Client: How does a binder grip a site that mixes exposed hydrophobic side chains, flat glycine patches and scattered charges? My target is a barstar domain-containing protein from Streptomyces.

Target: MRSRQDFWEDFKKYPGIFVARVNFESVTGFLSGYDVATAGDLLNGFQEWLATELGFGRNLNWVALVLNFAFPEGRPTEPWSPEDDQHAVDQLLKLLDEYFGSLAGGPKTDGEPQPAPQSSRTGPPRS

Starting 93-residue minibinder: SRFDFLLETDELLVAFIVGNFLGGRLIYGRSKEEAKRIAIRDLREMLKDADAEEILRRFERGFDKLEFSDNISEEEKRRLKETMKEVIREALQ

A model of the two together, with the target as the first chain:
Amino acid sequence: MRSRQDFWEDFKKYPGIFVARVNFESVTGFLSGYDVATAGDLLNGFQEWLATELGFGRNLNWVALVLNFAFPEGRPTEPWSPEDDQHAVDQLLKLLDEYFGSLAGGPKTDGEPQPAPQSSRTGPPRS
Amino acid sequence: SRFDFLLETDELLVAFIVGNFLGGRLIYGRSKEEAKRIAIRDLREMLKDADAEEILRRFERGFDKLEFSDNISEEEKRRLKETMKEVIREALQ
């Protein structure tokens, strides 16, 4: 199985390999299902990180939280314009990239075993 | 090609197929019938040149190796496996 990092690099560069249509519904659907089918490894901690960054919505799923970032004054009327859909996808990909980057930016030992910290957390902020 | 990424391992292929179906069920509340219809349409488009028997063989080999994050019962897992095999057959026949 690909590591999360290897998957993310491929997905953000070429999402059309993984979904028939690169739109918000298909991309979020796929990422959710892929996460479930891969032991929850992809999206672990993401909902909690989003809610912390947003400052509210800890009772919302991560898709709803992303939409609050993308459309802070309210969602567009359905059906969405192609431009609004693309904006939502772009926001999702940006937020995921920031989240995964926040995990990599932890202690220097996160991506490599090191003798230094004996018991420090090397993963995402705990939910 | 598009296939080469998805065919790298049996497990990746299975996670790709299952993930596209499950997302509609879990996030968007689709009925089983609606999720199947969409999965068939999309898989037909994405794997249009794939050999159905080869994909089914790889699916069979890889499905039981996946670790699911949710508390999916053994019965639900069996149903999911059979539903996905139906999707593959209908999409690639």

Consultant: By matching shape and polarity patch by patch. Every structure and binding verdict here is computed, not measured. Each trial makes substitutions in the binder and is compared with the baseline, the best design so far.

Client: Does the L12H, I27L variant improve binding?

Consultant: Yes, a predicted improvement. Binder Leu12 rests against target Tyr34, whereas His12 hydrogen-bonds to target Arg2, plausibly suiting this polar edge. Binder Leu27 keeps isoleucine's contacts with target Ser32 and Val63 and adds Thr28. Neither earns sole credit, and both enter the baseline.

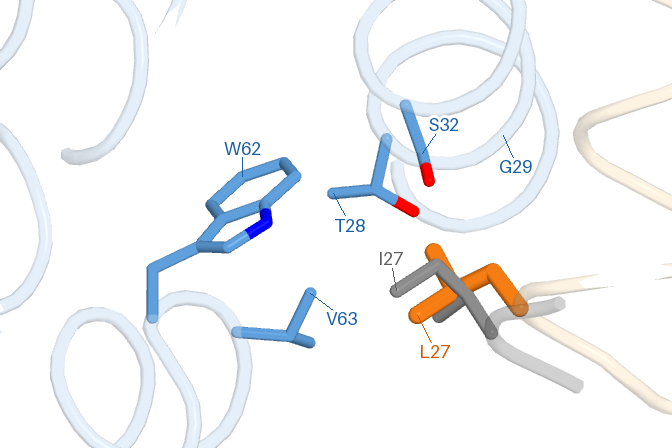
I27L near target Thr28, Ser32 and Val63, with the old side chain gray, the new orange and target residues blue. The close-ups each come from a single predicted structure, whose polar contacts are dashed; the text counts only contacts that most of the models share.

Client: Would it bind better or worse after R2N, E11K, R30A and R41D?

Consultant: Far worse, the prediction says, with no reliable placement. In the baseline, binder Arg2 bonds to the target's backbone, Glu11 to target Arg2 and Tyr34, and Arg30 pairs with target Glu25. Losing these may outweigh relieving binder Arg41's repulsion with target Arg21.

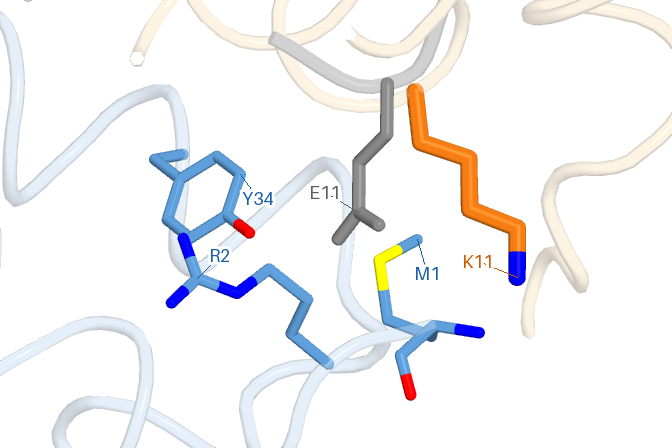
E11K, overlaid on the baseline pose, near target Met1, Arg2 and Tyr34.

Client: Which way would L22Y with E45S move binding?

Consultant: Sharply downward, as modelled. Binder Leu22 lies across target Gly33 and Val36, but the larger tyrosine retains only Val36. Ser45 gives up glutamate's salt bridge to target Arg21. Either could be responsible.

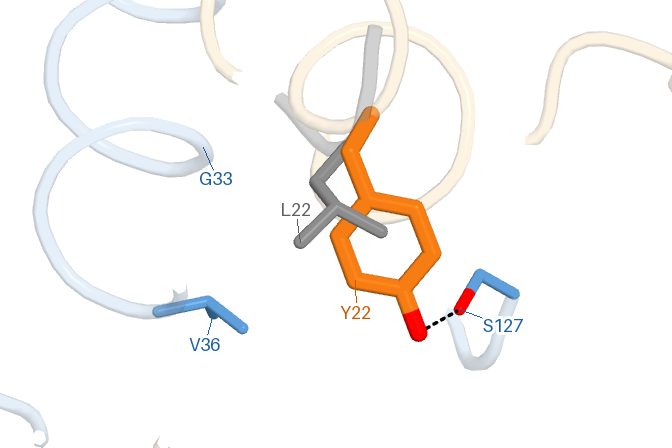
L22Y near target Gly33 and Val36, with the old binder overlaid on the new pose.

Client: Would you expect E11L and R30K to help engagement?

Consultant: No, they should hinder it greatly. Binder Lys30 preserves the salt bridge to target Glu25, but Leu11 cannot make glutamate's hydrogen bonds to target Arg2 and Tyr34. That makes position 11 the likelier cause.

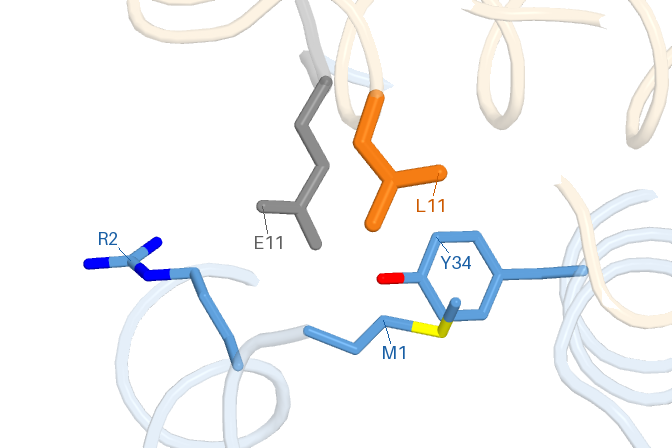
E11L near target Met1, Arg2 and Tyr34.

Client: Would swapping in R2Q, F16H, L26S and E45K improve our hit?

Consultant: No, a major predicted setback, with no dependable pose. Binder Phe16 covers target Phe18 and Val19, and Leu26 meets target Val36; both turn polar. Gln2 shortens a backbone-bonding side chain, and Lys45 reverses the charge facing target Arg21.

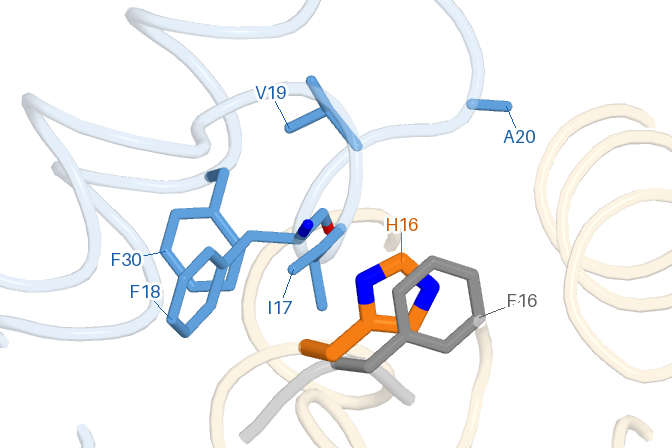
F16H near target Phe18, Val19 and Phe30.

Client: How do L22N and D42G affect the favourability of binding?

Consultant: It falls steeply in the prediction, and the binder shifts. Its Asn22 loses leucine's hold on target Gly33 and Val36, while Gly42 loses aspartate's contact with target Ala20. Glycine may also loosen the second helix.

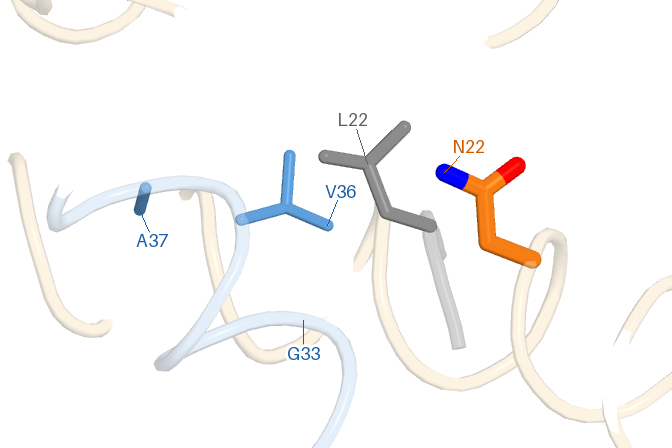
L22N near target Gly33, Val36 and Ala37.

Client: Is the G19Y, G23T variant an improvement?

Consultant: No, a large predicted regression. Both binder glycines skim the target helix around Gly29 and Gly33. Tyr19 reaches target Ser32, Gly33 and Val36, and Thr23 meets Glu25 and Gly29, but the binder is displaced. Added bulk probably stops the helices nesting closely.

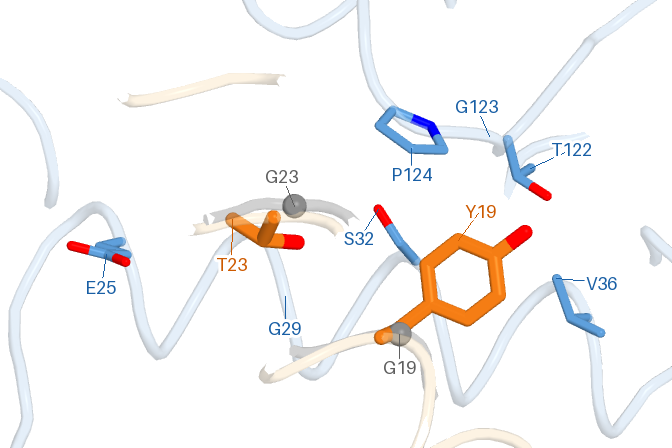
G19Y and G23T near target Glu25, Gly29, Ser32 and Val36, with the old binder overlaid on the new pose.

Client: Better or worse after E11Y, Y28Q, R30N and S69W?

Consultant: Much worse, by prediction, and the pose is uncertain. Binder Glu11's acid goes, along with Tyr28's hydrogen bond to target Thr28 and Arg30's pairing with target Glu25. Tryptophan may also crowd the loop where Ser69 bonds to target Val36.

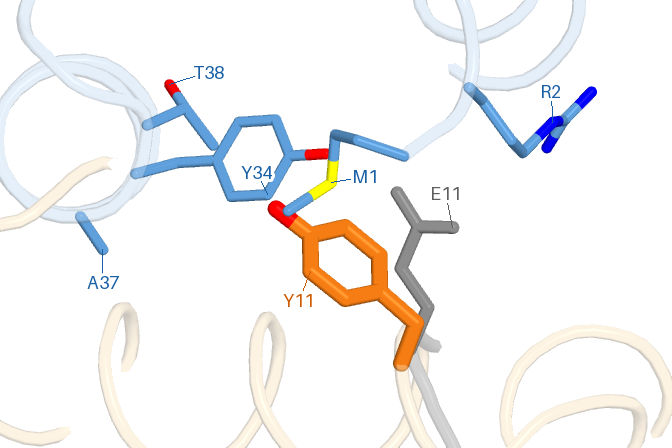
E11Y, overlaid on the baseline pose, near target Met1, Arg2 and Tyr34.

Client: In what direction would E45P and F68Y move binding?

Consultant: Far downward, computationally, leaving no trustworthy placement. Proline removes binder Glu45's salt bridge to target Arg21 and could distort the second helix. Tyrosine adds a hydroxyl where binder Phe68 meets the nonpolar target Val36 and Ala37.

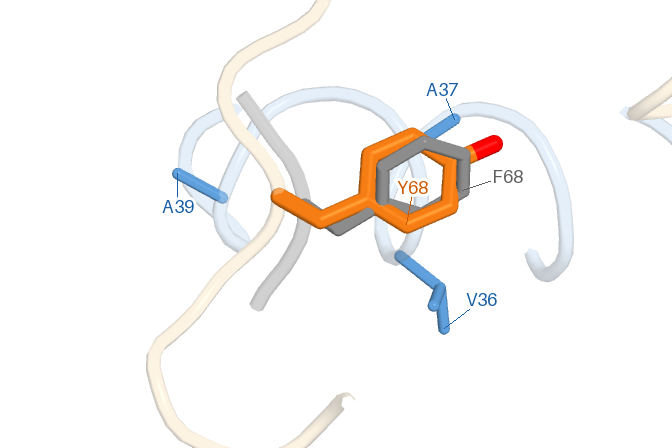
F68Y, overlaid on the baseline pose, near target Val36, Ala37 and Ala39.

Client: Should F5L, N20W, L26F and E67D help engagement?

Consultant: No, they are expected to hinder it severely, with no settled pose. Binder Asn20 hydrogen-bonds to target Phe18's backbone beside Phe30, a fit tryptophan probably cannot copy. The other substitutions alter contacts with target Ile17, Val36 and Ala39, so blame stays open.

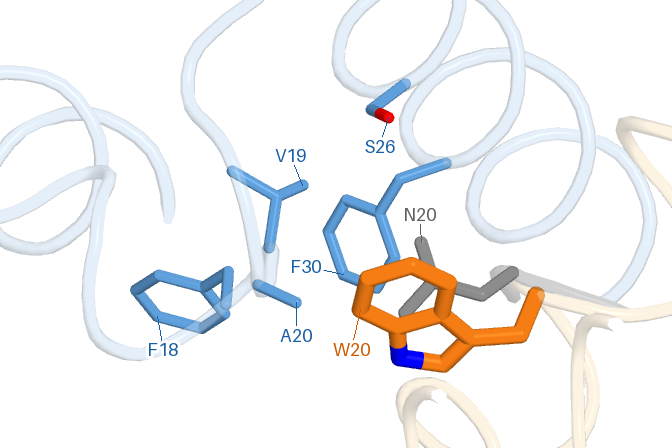
N20W near target Phe18, Val19 and Phe30.

Client: Would A15E, N20F, Y28F and M46F improve our hit?

Consultant: No, a heavy predicted setback without a credible pose. Binder Glu15 puts charge where alanine nestles against target Phe18 and Tyr34. Phe20 and Phe28 cannot hydrogen-bond through their side chains to target Phe18 and Thr28, and Phe46 adds bulk by target Ala20.

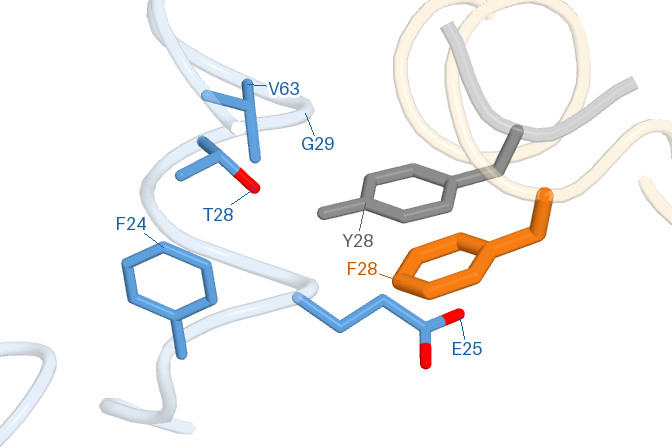
Y28F, overlaid on the baseline pose, near target Glu25, Thr28 and Gly29.

Client: What do R41E and E45W do to the favourability of binding?

Consultant: It drops a long way, as computed. Reversing binder Arg41's charge removes a repulsion with target Arg21, yet Glu41 finds no lasting partner. Trp45 finds none either, so the salt bridge from position 45 goes unreplaced.

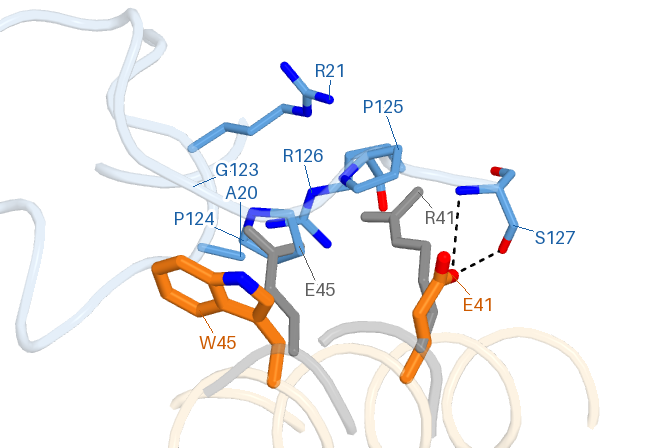
E45W and R41E near target Ala20 and Arg21.

Client: Does E67Y with F68Y improve binding?

Consultant: No, a large predicted regression. Binder Tyr67 loses the backbone hydrogen bond to target Ala39 and only grazes Val36. Tyr68 leaves target Val36 and Ala37. Both trials with Tyr68 fare badly, though neither isolates it.

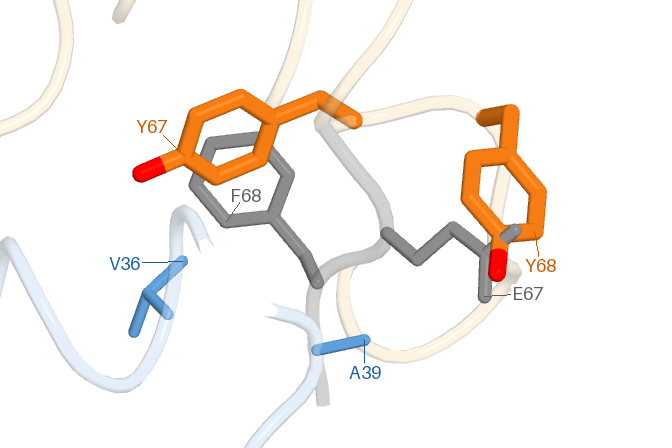
E67Y and F68Y near target Val36 and Ala39, with the old binder overlaid on the new pose.

Client: Would binding be better or worse after L6V, L27H, Y28H and S69F?

Consultant: Far worse, apparently, in a shifted predicted pose. Binder Val6 gains target Phe18, but His27 keeps only Val63 and His28 only Glu25, both abandoning target Thr28. Phe69 loses serine's hydrogen bonds around target Val36.

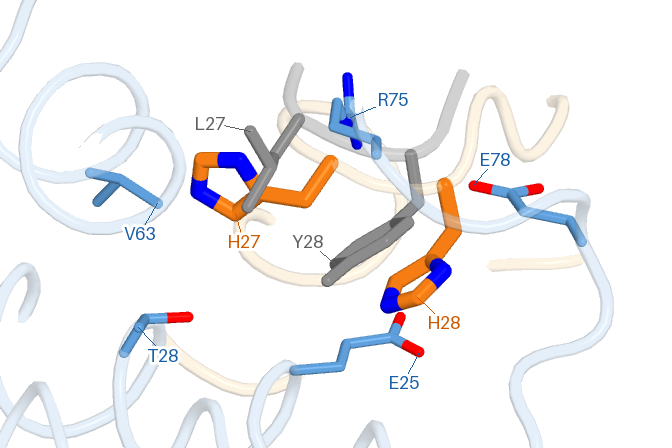
Y28H and L27H near target Glu25, Thr28 and Val63, with the old binder overlaid on the new pose.

Client: Which way would L6K, I17L, M46Q and N71A move binding?

Consultant: Upward, in the prediction. Binder positions 6, 17 and 71 have little or no target contact before or after, and Gln46 only brushes target Ala20, where methionine rests against it. Binder His12 gains target Ile17 and Phe18, and Phe16 gains Ala20, while binder Arg2 loses its backbone bonds. The benefit may be indirect, since the substituted residues' contacts do not explain it. All four join the baseline.

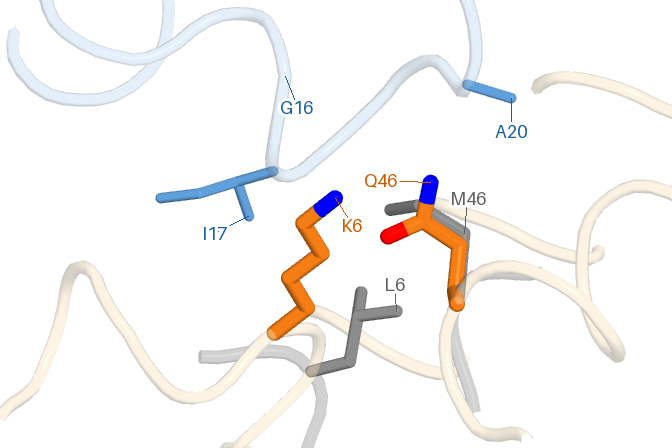
M46Q and L6K near target Gly16, Ile17 and Ala20.

Client: Would you expect G19R and Y28F to help?

Consultant: No, they should badly hinder engagement, and no convincing pose emerges. Binder Arg19 likely lacks room against target Gly29, Phe30, Gly33 and Tyr34, echoing tyrosine there. Phe28 also drops the hydroxyl that bonds to target Thr28.

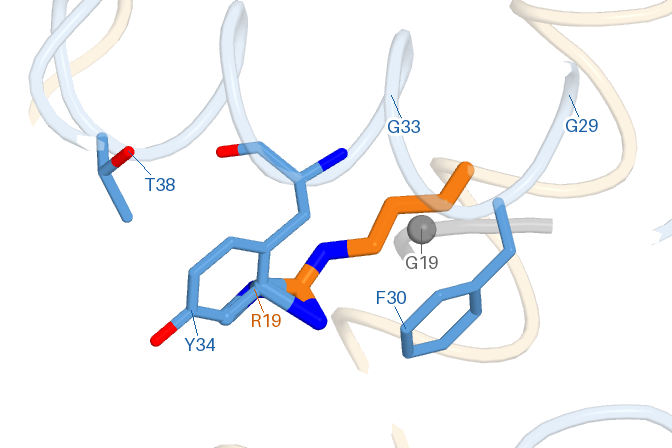
G19R near target Gly29, Phe30, Gly33 and Tyr34.

Client: Would switching to E11A, F16N, E67K and F68L improve our hit?

Consultant: No, a predicted setback. Binder Ala11 loses target Arg2. Asn16 keeps target Phe18 and bonds to Ile17's backbone, but uncovers Val19 and Ala20. Leu68 retains target Ala37, while Lys67 loses the backbone bond to Ala39 and neighbouring Ser69 releases target Val36.

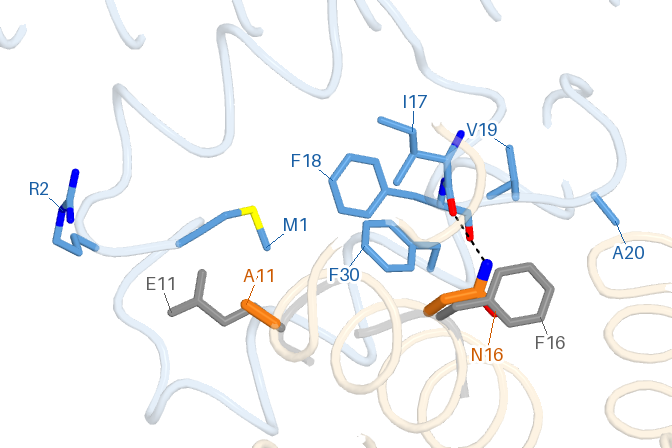
F16N and E11A near target Met1, Arg2, Ile17 and Phe18.

Client: How is the favourability of binding affected by F16W and F68K?

Consultant: It plunges in the model, with no reliable placement. Tryptophan may overfill binder Phe16's seat on target Phe18, Val19 and Ala20, and Lys68 brings charge to the nonpolar contact with target Ala37.

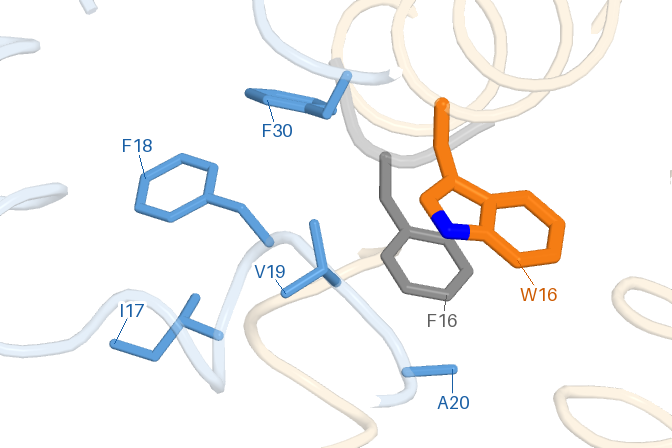
F16W near target Phe18, Val19, Ala20 and Phe30.

Client: Which design comes out best?

Consultant: The one carrying L12H, I27L, L6K, I17L, M46Q and N71A. It is predicted to bind far better than the start, with a confidently modelled interface.

Final design: SRFDFKLETDEHLVAFLVGNFLGGRLLYGRSKEEAKRIAIRDLREQLKDADAEEILRRFERGFDKLEFSDAISEEEKRRLKETMKEVIREALQ

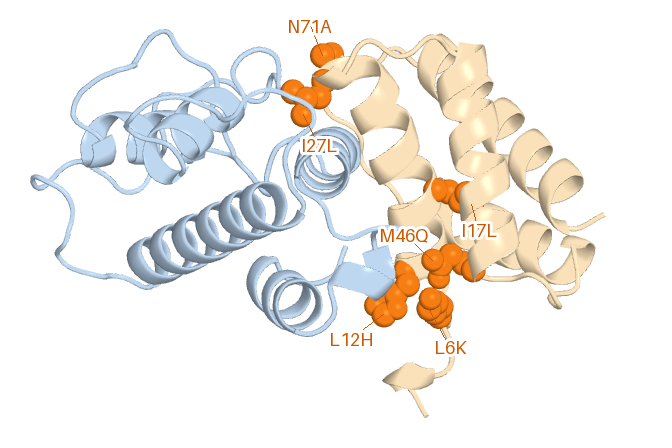
The final complex, target pale blue and binder pale orange, with side chains that differ from the start as orange spheres.

Client: So what does this target want?

Consultant: The predictions favor a close-fitting first helix, though grouped substitutions make each preference an inference. Keep binder Gly19 and Gly23 against the target's glycine patch, Ala15 and Phe16 on target Phe18, and leucines at 22, 26 and 27 along target Val36 and Val63.

Around that core, they favor matched polar partners: binder Glu11 and His12 at target Arg2, Asn20 at Phe18's backbone, Tyr28 at Thr28, Arg30 at Glu25, and Asp42 and Glu45 at Arg21. The binder's Glu67, Phe68 and Ser69 loop adds backbone bonds and nonpolar contact from target Val36 to Ala39.

Avoid bulk at the binder's glycines or Asn20, charge on its hydrophobic contacts, and loss of the acids facing the target's arginines.